Biochemist: The target is a PIN domain protein from Methanobacteriaceae: MIFADSSFLIAYFNENDQWHKQSLKVAMLIKNREKVISNLIISETVTNIGSLLRGKAGNITYNHLIKNYHVIYDNKIRSNNAMKIYLKYDGGLSLADSLSIQIMNEQNITEIASFDSDFDKVKKSKGFFNLRRSSIF

The starting minibinder is: MTDDDIDEFASDDSDIDNNTRFQLFALMYRIAKSDGDEAMMARLLERAREVFGSDRIKRLLEQ

Modelled complex:
Amino acid sequence: MIFADSSFLIAYFNENDQWHKQSLKVAMLIKNREKVISNLIISETVTNIGSLLRGKAGNITYNHLIKNYHVIYDNKIRSNNAMKIYLKYDGGLSLADSLSIQIMNEQNITEIASFDSDFDKVKKSKGFFNLRRSSIF
Amino acid sequence: MTDDDIDEFASDDSDIDNNTRFQLFALMYRIAKSDGDEAMMARLLERAREVFGSDRIKRLLEQ
């Protein structure tokens, strides 16, 4: 399994994103992998695409994500645990990023598809891997 | 994704410029490709060639 971040998804679906060409390469590398997202990743991605294009584009994106990704929804216990990660990094990870890490820990996921440099803070623990900087691309 | 969605990017709408239309088409094409929906990809390309011309579509297909 690999976790997908909103920065990767937005780059993939937006032709004008600075990471668009790189996101196509990442998508090819992970096409046969089981892909995991949270409901916060859905929220960020759909809101961005709908603001860029139109509400219908946001809805099309939402339906695609629900159909093709393994979605893990937040709950009170999971959110409280994500706040421990947030505090561990002194707010250097957003709450959404902290929830992503919490889910990755729960699911034993060590790989993330992301263009967000904030995840570089985490790459030094337990084989955490961010695909954005791989020379394999 | 439906035939009505395809008609939306192809329609003349004063609230949408041609660059935004192309981005809508590109989004729908990426989704159809991700889903392996060859029939939808073919329909999208046909309508997009009519609206944008073959040269602009060629760059998208190279990705």

Structural biologist: Every structure and binding effect we discuss is inferred by computation, not measured.

Biochemist: What does Thr20Ile + Ile31Leu + Gln63Met do to the binder?

Structural biologist: Predicted affinity is about unchanged, so the start remains the running best. In helix 2, Ile20 rests against target Leu53, which threonine only grazed, while Leu31 keeps target Phe13 and His64 but loses Ile60. At the tail, Met63 trades target Leu24 for Glu15. Gains and losses may cancel.

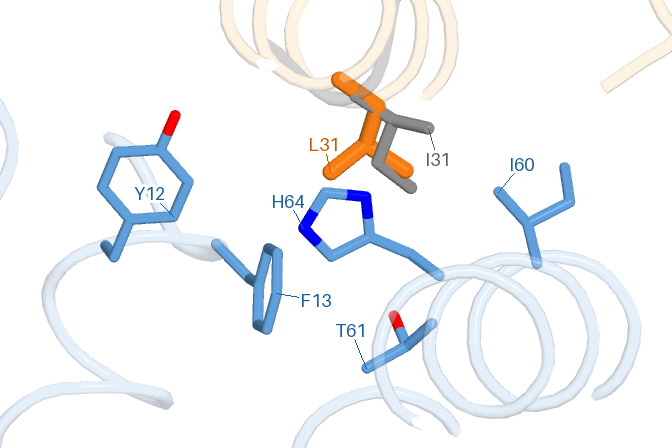
Ile31Leu near target Phe13, Ile60 and His64, with the old side chain gray, the new one orange and target residues blue. Only one of the repeated predictions is pictured each time, with dashes for its possible hydrogen bonds; the text counts only contacts that most of the models share.

Biochemist: And Glu8Arg + Ile31Phe?

Structural biologist: It scores about level, and neither mutation is kept. Phe31 retains isoleucine's contacts and adds target Thr61. In helix 1, however, Arg8 replaces salt bridges to target Arg54 and Lys56 with a positive charge beside Lys56, and binder Asp5 loses its bridge too. Repulsion could be offsetting better packing.

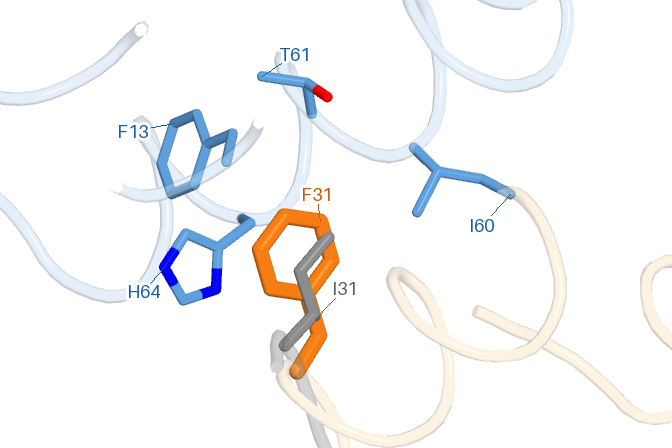
Ile31Phe with target Phe13, Ile60, Thr61 and His64.

Biochemist: How about Asp13Ser + Ile31Gln + Asp35Ser?

Structural biologist: That is a poorer predicted binder, with no reliable placement on the target. Loop residue Asp13 had no stable contact, but Ile31 covered target Phe13 and Ile60, and Asp35, also in helix 2, hydrogen-bonded to His64 and Asn68. Polar glutamine may suit that greasy patch badly, though the three effects can't be separated.

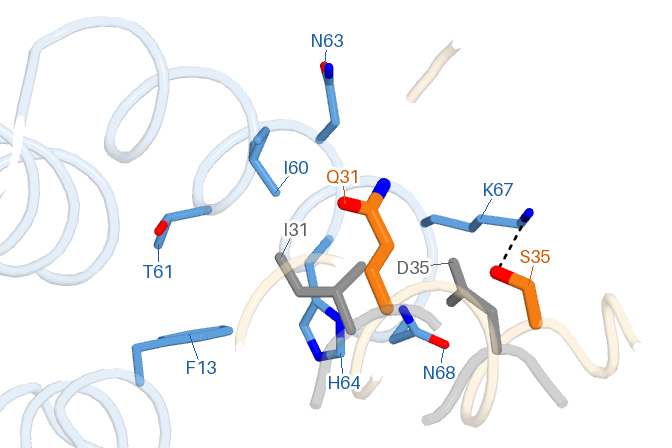
Ile31Gln + Asp35Ser near target Phe13, Ile60, His64 and Asn68.

Biochemist: What happens with Ile31Trp alone?

Structural biologist: Predicted affinity decreases, and the binding geometry becomes uncertain. Phenylalanine was accommodated here, so tryptophan's double ring may be too bulky for the space between target Phe13, Ile60 and His64.

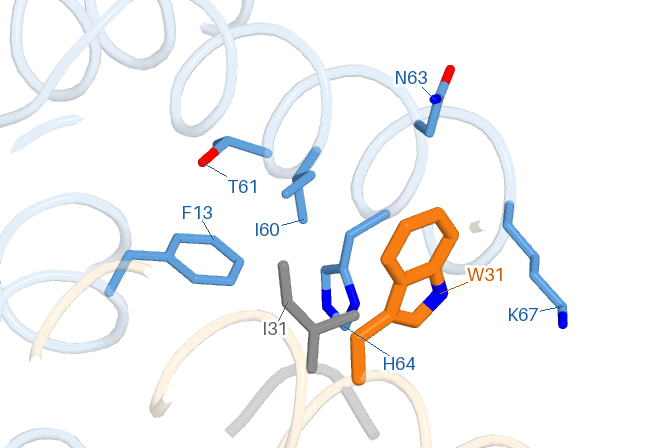
Ile31Trp amid target Phe13, Ile60, Thr61 and His64.

Biochemist: Next is Ser34Thr + Asp35Trp + Leu60Ile.

Structural biologist: It is predicted to bind about as well, so the start stays. In helix 2, Thr34 hydrogen-bonds to target Tyr12, which serine only brushed, and Trp35 lies against target Lys31, Lys35 and His64. Binder Ile60, in helix 4, loses a faint touch on target Glu15. The binder also shifts, giving up the bridge from its Asp5 to Lys56, which may cancel the gains.

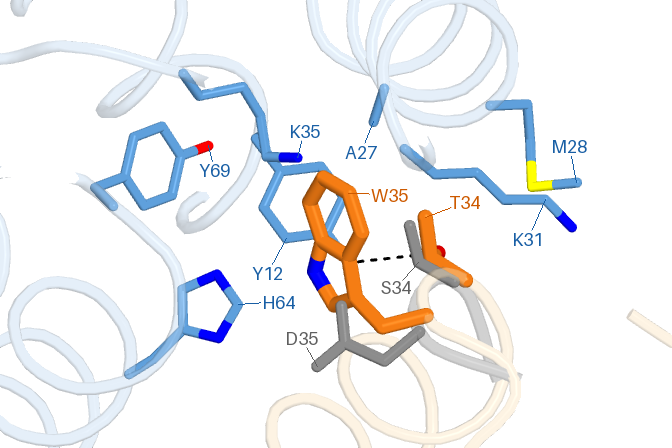
Ser34Thr + Asp35Trp near target Tyr12, Lys31, Lys35 and His64, with the old binder laid onto the new pose.

Biochemist: And Ile31Phe + Asp35Phe?

Structural biologist: The pair is inferior by the score and can't be placed with confidence. Phenylalanine cannot make Asp35's hydrogen bonds to target His64 and Asn68, and two new rings a helical turn apart might crowd each other. Each position has tolerated an aromatic, so I suspect the combination.

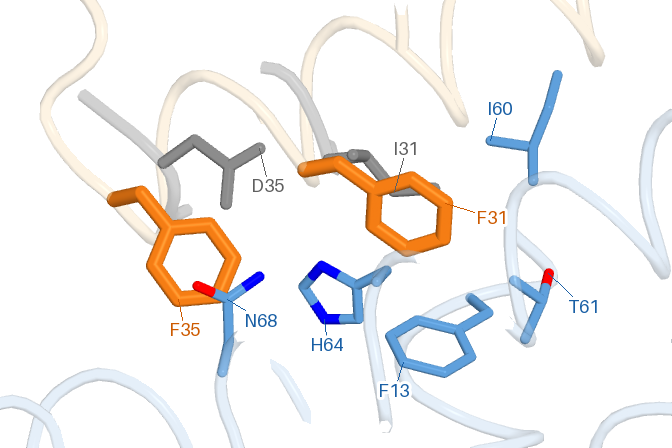
Ile31Phe + Asp35Phe near target Phe13, His64 and Asn68.

Biochemist: What of Ile16Ala + Leu24Tyr + Asp35Arg?

Structural biologist: Predicted affinity holds steady, and nothing is kept. Tyr24, in helix 2, reaches target Lys56, Ala57 and Ile60, where leucine touched Leu53. But Ala16 in the loop nearly loses target Arg54, and Arg35 gives up aspartate's hydrogen bonds while bringing positive charge near target Lys67.

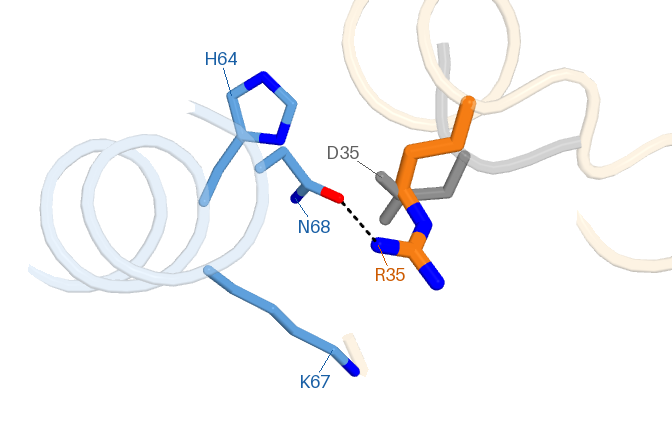
Asp35Arg beside target His64, Lys67 and Asn68.

Biochemist: What does Arg30Ile do?

Structural biologist: It makes a better predicted binder and becomes the running best. This helix 2 position touches target Tyr12 and Leu24 both before and after, and binder Gln23 gains packing against target Asn16. Presumably a compact hydrocarbon suits those neighbors better than a long, charged side chain that is costly to take out of water.

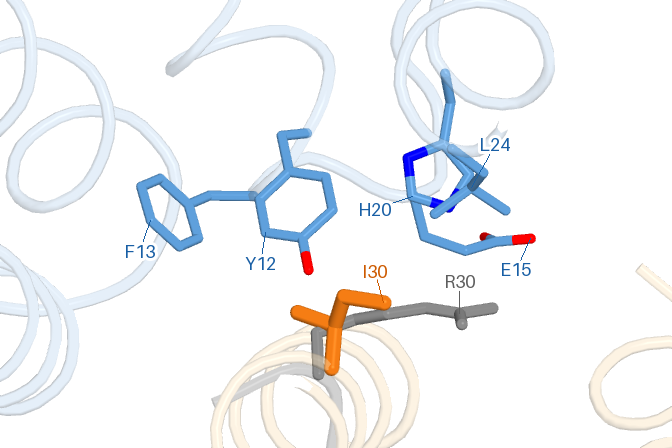
Arg30Ile near target Tyr12, Phe13 and Leu24.

Biochemist: From there, Ser14Leu + Ile30Leu?

Structural biologist: The score hardly moves, so we keep the Arg30Ile design. Leu30 meets target Tyr12 and Leu24 as isoleucine does. Leu14, at a loop position that had no lasting contact, only skims target Arg54.

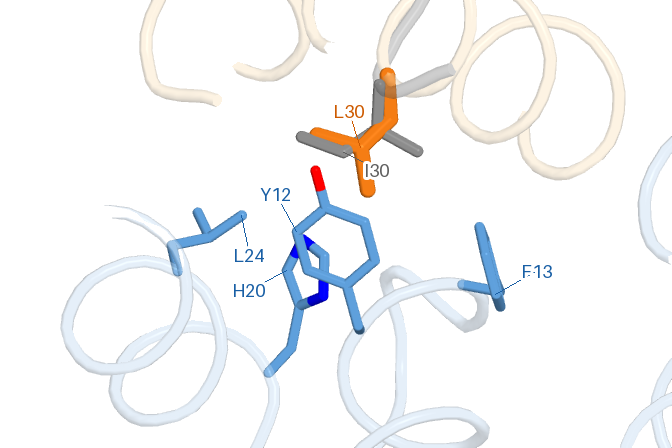
Ile30Leu near target Tyr12 and Leu24.

Biochemist: And Phe22Tyr + Leu24Tyr, both in helix 2?

Structural biologist: It is predicted to bind much the same and isn't carried forward. Tyr22 leans more fully on target Glu15, while Tyr24 adds Ala57 and a hydrogen bond to the Leu53 backbone. Binder Ile30 loses target Leu24. New hydrogen bonds replace bonds to water, so they need not bring a net gain.

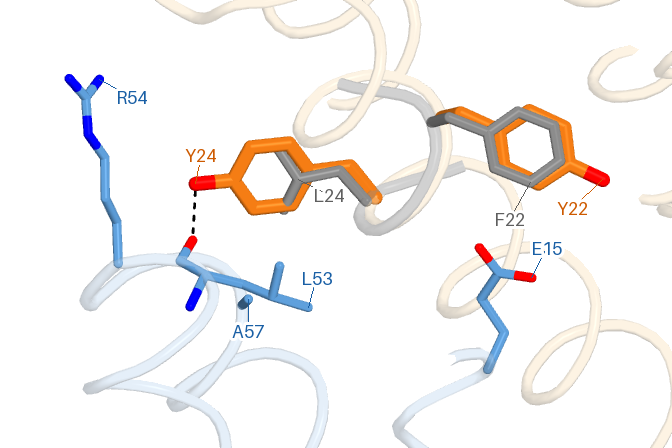
Leu24Tyr + Phe22Tyr with target Glu15, Leu53 and Ala57.

Biochemist: How does Ser34Trp fare?

Structural biologist: It is predicted to bind worse. Serine scarcely reached target Tyr12 and His64, whereas tryptophan spreads over both, plus Ala27, Lys35 and Tyr69. Binder Gln23 loses its packing on target Asn16. The contacts don't readily explain the drop, though so large a ring may fit only with strain.

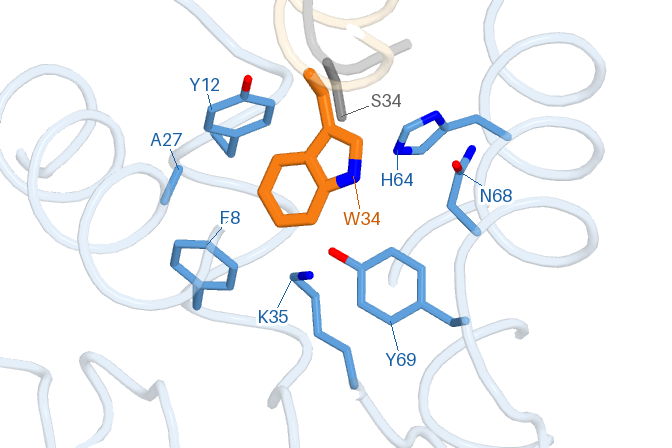
Ser34Trp among target Tyr12, Ala27, Lys35, His64 and Tyr69.

Biochemist: What about Leu24Phe?

Structural biologist: Predicted affinity increases, making this the running best. The side chain moves from target Leu53 onto Lys56, Ala57 and Ile60, although binder Ile30 loses target Leu24. The ring probably covers that largely nonpolar helix face better. Tyrosine reached the same residues in one round without a gain, but it came with other mutations.

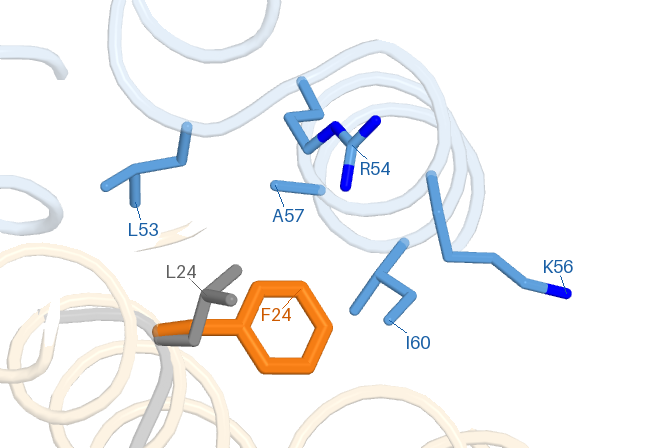
Leu24Phe near target Leu53, Lys56, Ala57 and Ile60.

Biochemist: Then Glu8Asp + Asp13Trp + Phe22Tyr?

Structural biologist: This one is inferior by the score. Asp8 forms a salt bridge with target Lys56, which Glu8 only grazes in the running best, and Tyr22 rests on target Glu15. But Asp13 now bridges to target Arg54, and tryptophan replaces that with no stable contact. That loss is a plausible cause, though it isn't isolated.

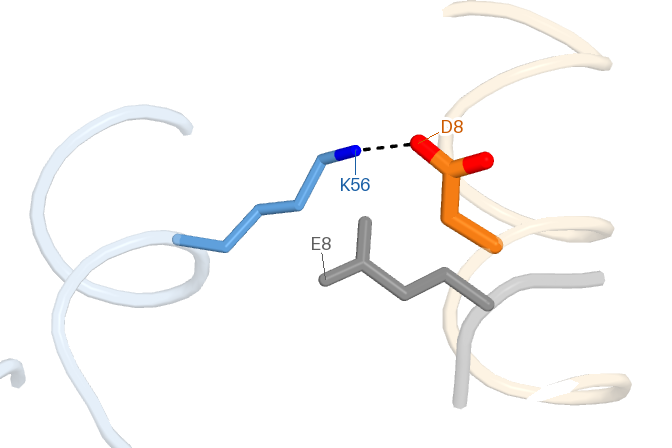
Glu8Asp beside target Lys56.

Biochemist: And Asp15Ser + Ile30Leu?

Structural biologist: The result is a poorer predicted binder. Leu30 keeps target Tyr12 and regains Leu24, while Ser15 in the loop loses aspartate's slight contact with target Arg54. Leu30 was tolerated earlier, so removing negative charge near Arg54 may be the cost.

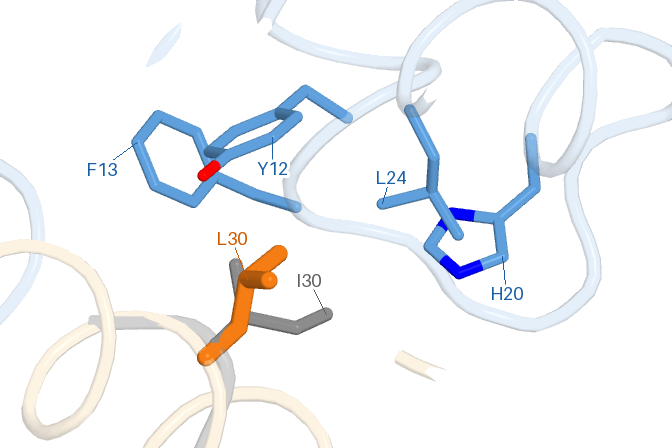
Ile30Leu with target Tyr12, Phe13 and Leu24.

Biochemist: What comes of Phe9Tyr + Ser34Asp?

Structural biologist: The pair is superior by the score and becomes the running best. In helix 1, Tyr9 stays against target Lys56 and adds a hydrogen bond to the Leu53 backbone. Asp34 hydrogen-bonds to target Tyr12 and His64, which serine hardly reached. Binder Gln23 also gains bonds to target Glu15 and the Asn16 backbone. Both mutations supply well-placed polar groups, and either could be responsible.

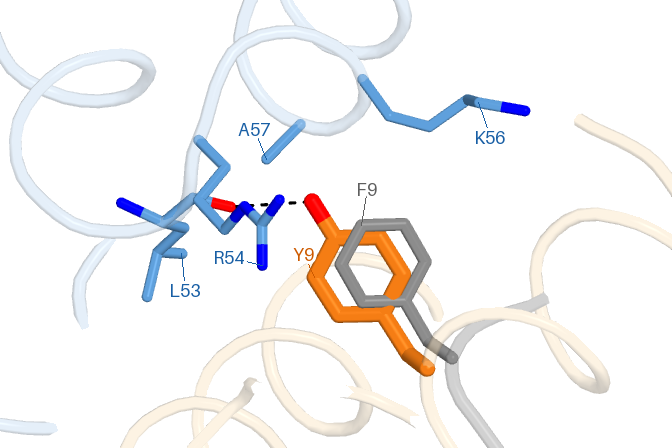
Phe9Tyr near target Leu53, Lys56 and Ala57.

Biochemist: How about Glu8Phe + Ile31Phe + Asp35Asn?

Structural biologist: It is predicted to bind better, and all three enter the running best. Phe8 lies against target Lys56 in place of a salt bridge. Phe31 adds Thr61 to target Phe13, Ile60 and His64. Asn35 keeps the hydrogen bond to target Asn68 but drops aspartate's current bridge to Lys67. Binder Tyr9 also gains a bond to the target Ala57 backbone. Better packing may outweigh the lost bridges, but Phe31 has now appeared in level, poorer and better designs, so its company seems to matter.

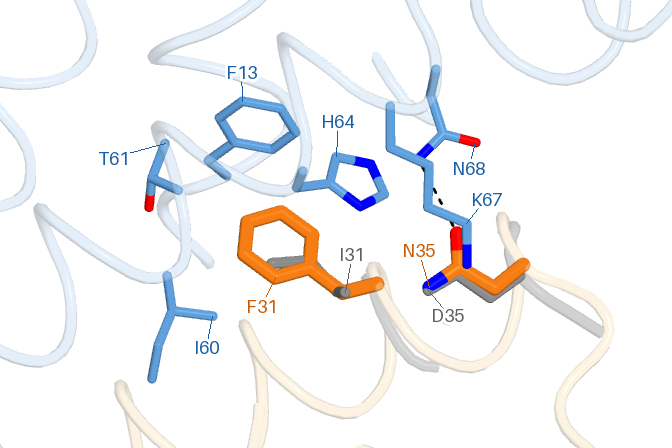
Ile31Phe + Asp35Asn near target Phe13, Thr61, His64, Lys67 and Asn68.

Biochemist: And Asn19Lys + Phe24Gly?

Structural biologist: Predicted affinity is essentially unchanged, and the running best stands. Position 19, in helix 2, only brushes target Asn16 either way. Gly24 gives up target Ala57 and Ile60, while binder Phe8 picks up Arg54. Given Phe24's earlier benefit, the contacts don't fully explain this; perhaps the newer aromatics make it dispensable.

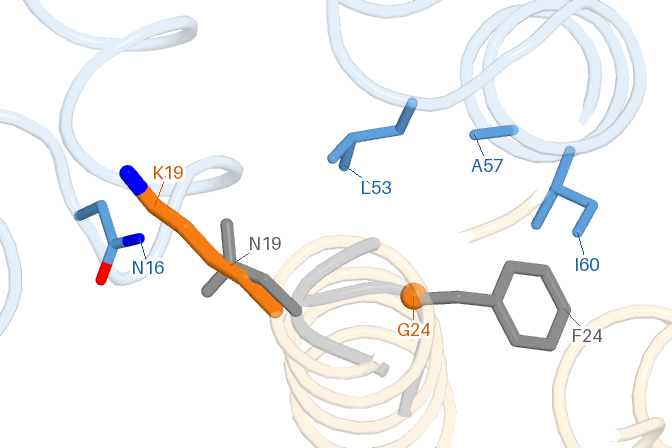
Phe24Gly + Asn19Lys near target Asn16, Leu53, Ala57 and Ile60.

Biochemist: What does Gln23Ser do?

Structural biologist: It scores about the same and isn't kept. Still touching target Leu53, this helix 2 residue trades a hydrogen bond to Asn14 for bonds to Glu15 and Asn16, while binder Asp34 loses its bond to His64. That target loop seems to accept different polar partners.

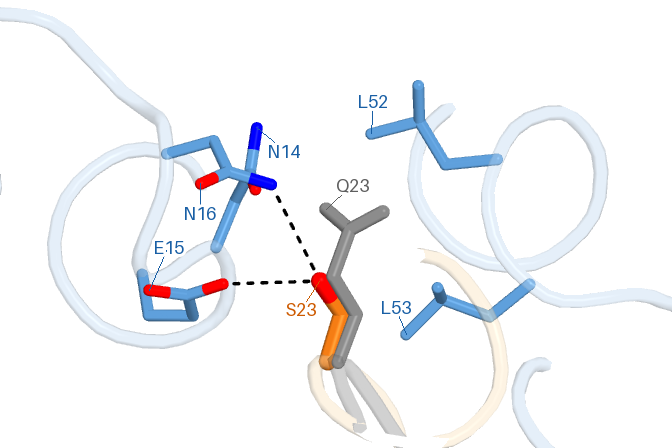
Gln23Ser beside target Asn14, Glu15, Asn16 and Leu53.

Biochemist: And Ile16Val + Met28Phe + Asp34Glu?

Structural biologist: Predicted affinity decreases. Val16 pulls back from target Arg54, and Phe28, in helix 2, touches target Ile60 as methionine did. The longer Glu34 keeps His64 but moves its other hydrogen bond from target Tyr12 to Tyr69. Binder Tyr9 also loses its hold on target Leu53. Any of these could contribute.

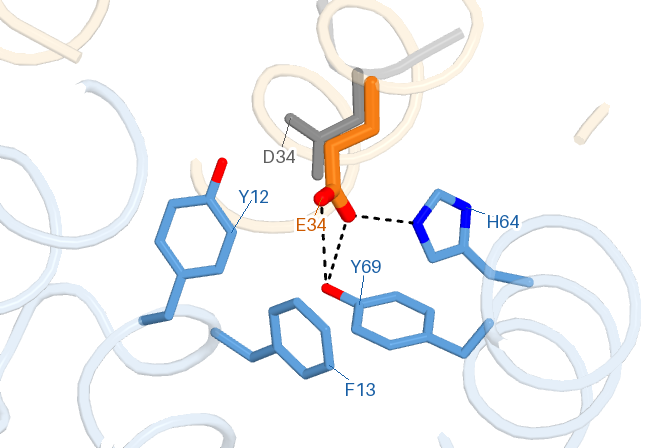
Asp34Glu with target Tyr12, His64 and Tyr69.

Biochemist: Which design is best overall?

Structural biologist: The one carrying Glu8Phe + Phe9Tyr + Leu24Phe + Arg30Ile + Ile31Phe + Ser34Asp + Asp35Asn. It is a far better predicted binder than the start, with a confidently modelled interface.

Its sequence is: MTDDDIDFYASDDSDIDNNTRFQFFALMYIFAKDNGDEAMMARLLERAREVFGSDRIKRLLEQ

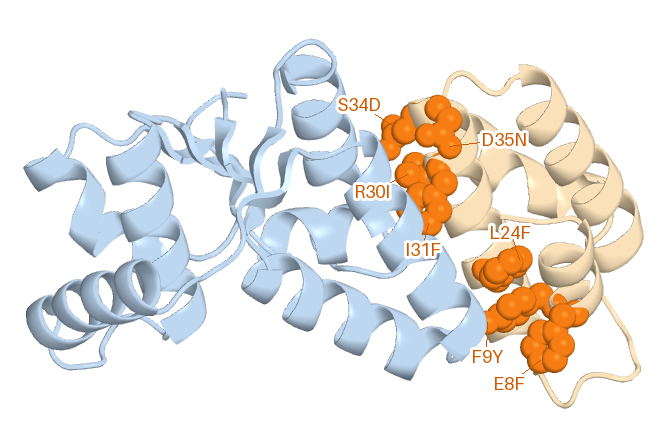
The final complex, with the target pale blue, the binder pale orange and side chains that differ from the start as orange spheres.

Biochemist: So what does this target want from a binder?

Structural biologist: The predictions favor a hydrophobic face on helix 2. Binder Leu27, Met28, Ile30 and Phe31 cover target Tyr12, Phe13 and Ile60, with Phe24 over Ala57 and Ile60. Ile30 and Phe24 are the only mutations shown to help on their own, although Phe24 later seems replaceable.

Around that face, they favor polar groups of the right reach: binder Asp34 for target Tyr12 and His64, Asn35 for Asn68, and glutamine or serine at 23 for the loop from Asn14 to Asn16. From helix 1, Phe8 and Tyr9 lie along target Lys56, with the tyrosine bonding to nearby backbone and Asp5 pairing with the lysine's charge.

They disfavor tryptophan at binder positions 31 and 34. On evidence from combined mutations only, they also disfavor glutamine at 31, phenylalanine at both 31 and 35, lengthening Asp34, and removing the loop aspartates near target Arg54.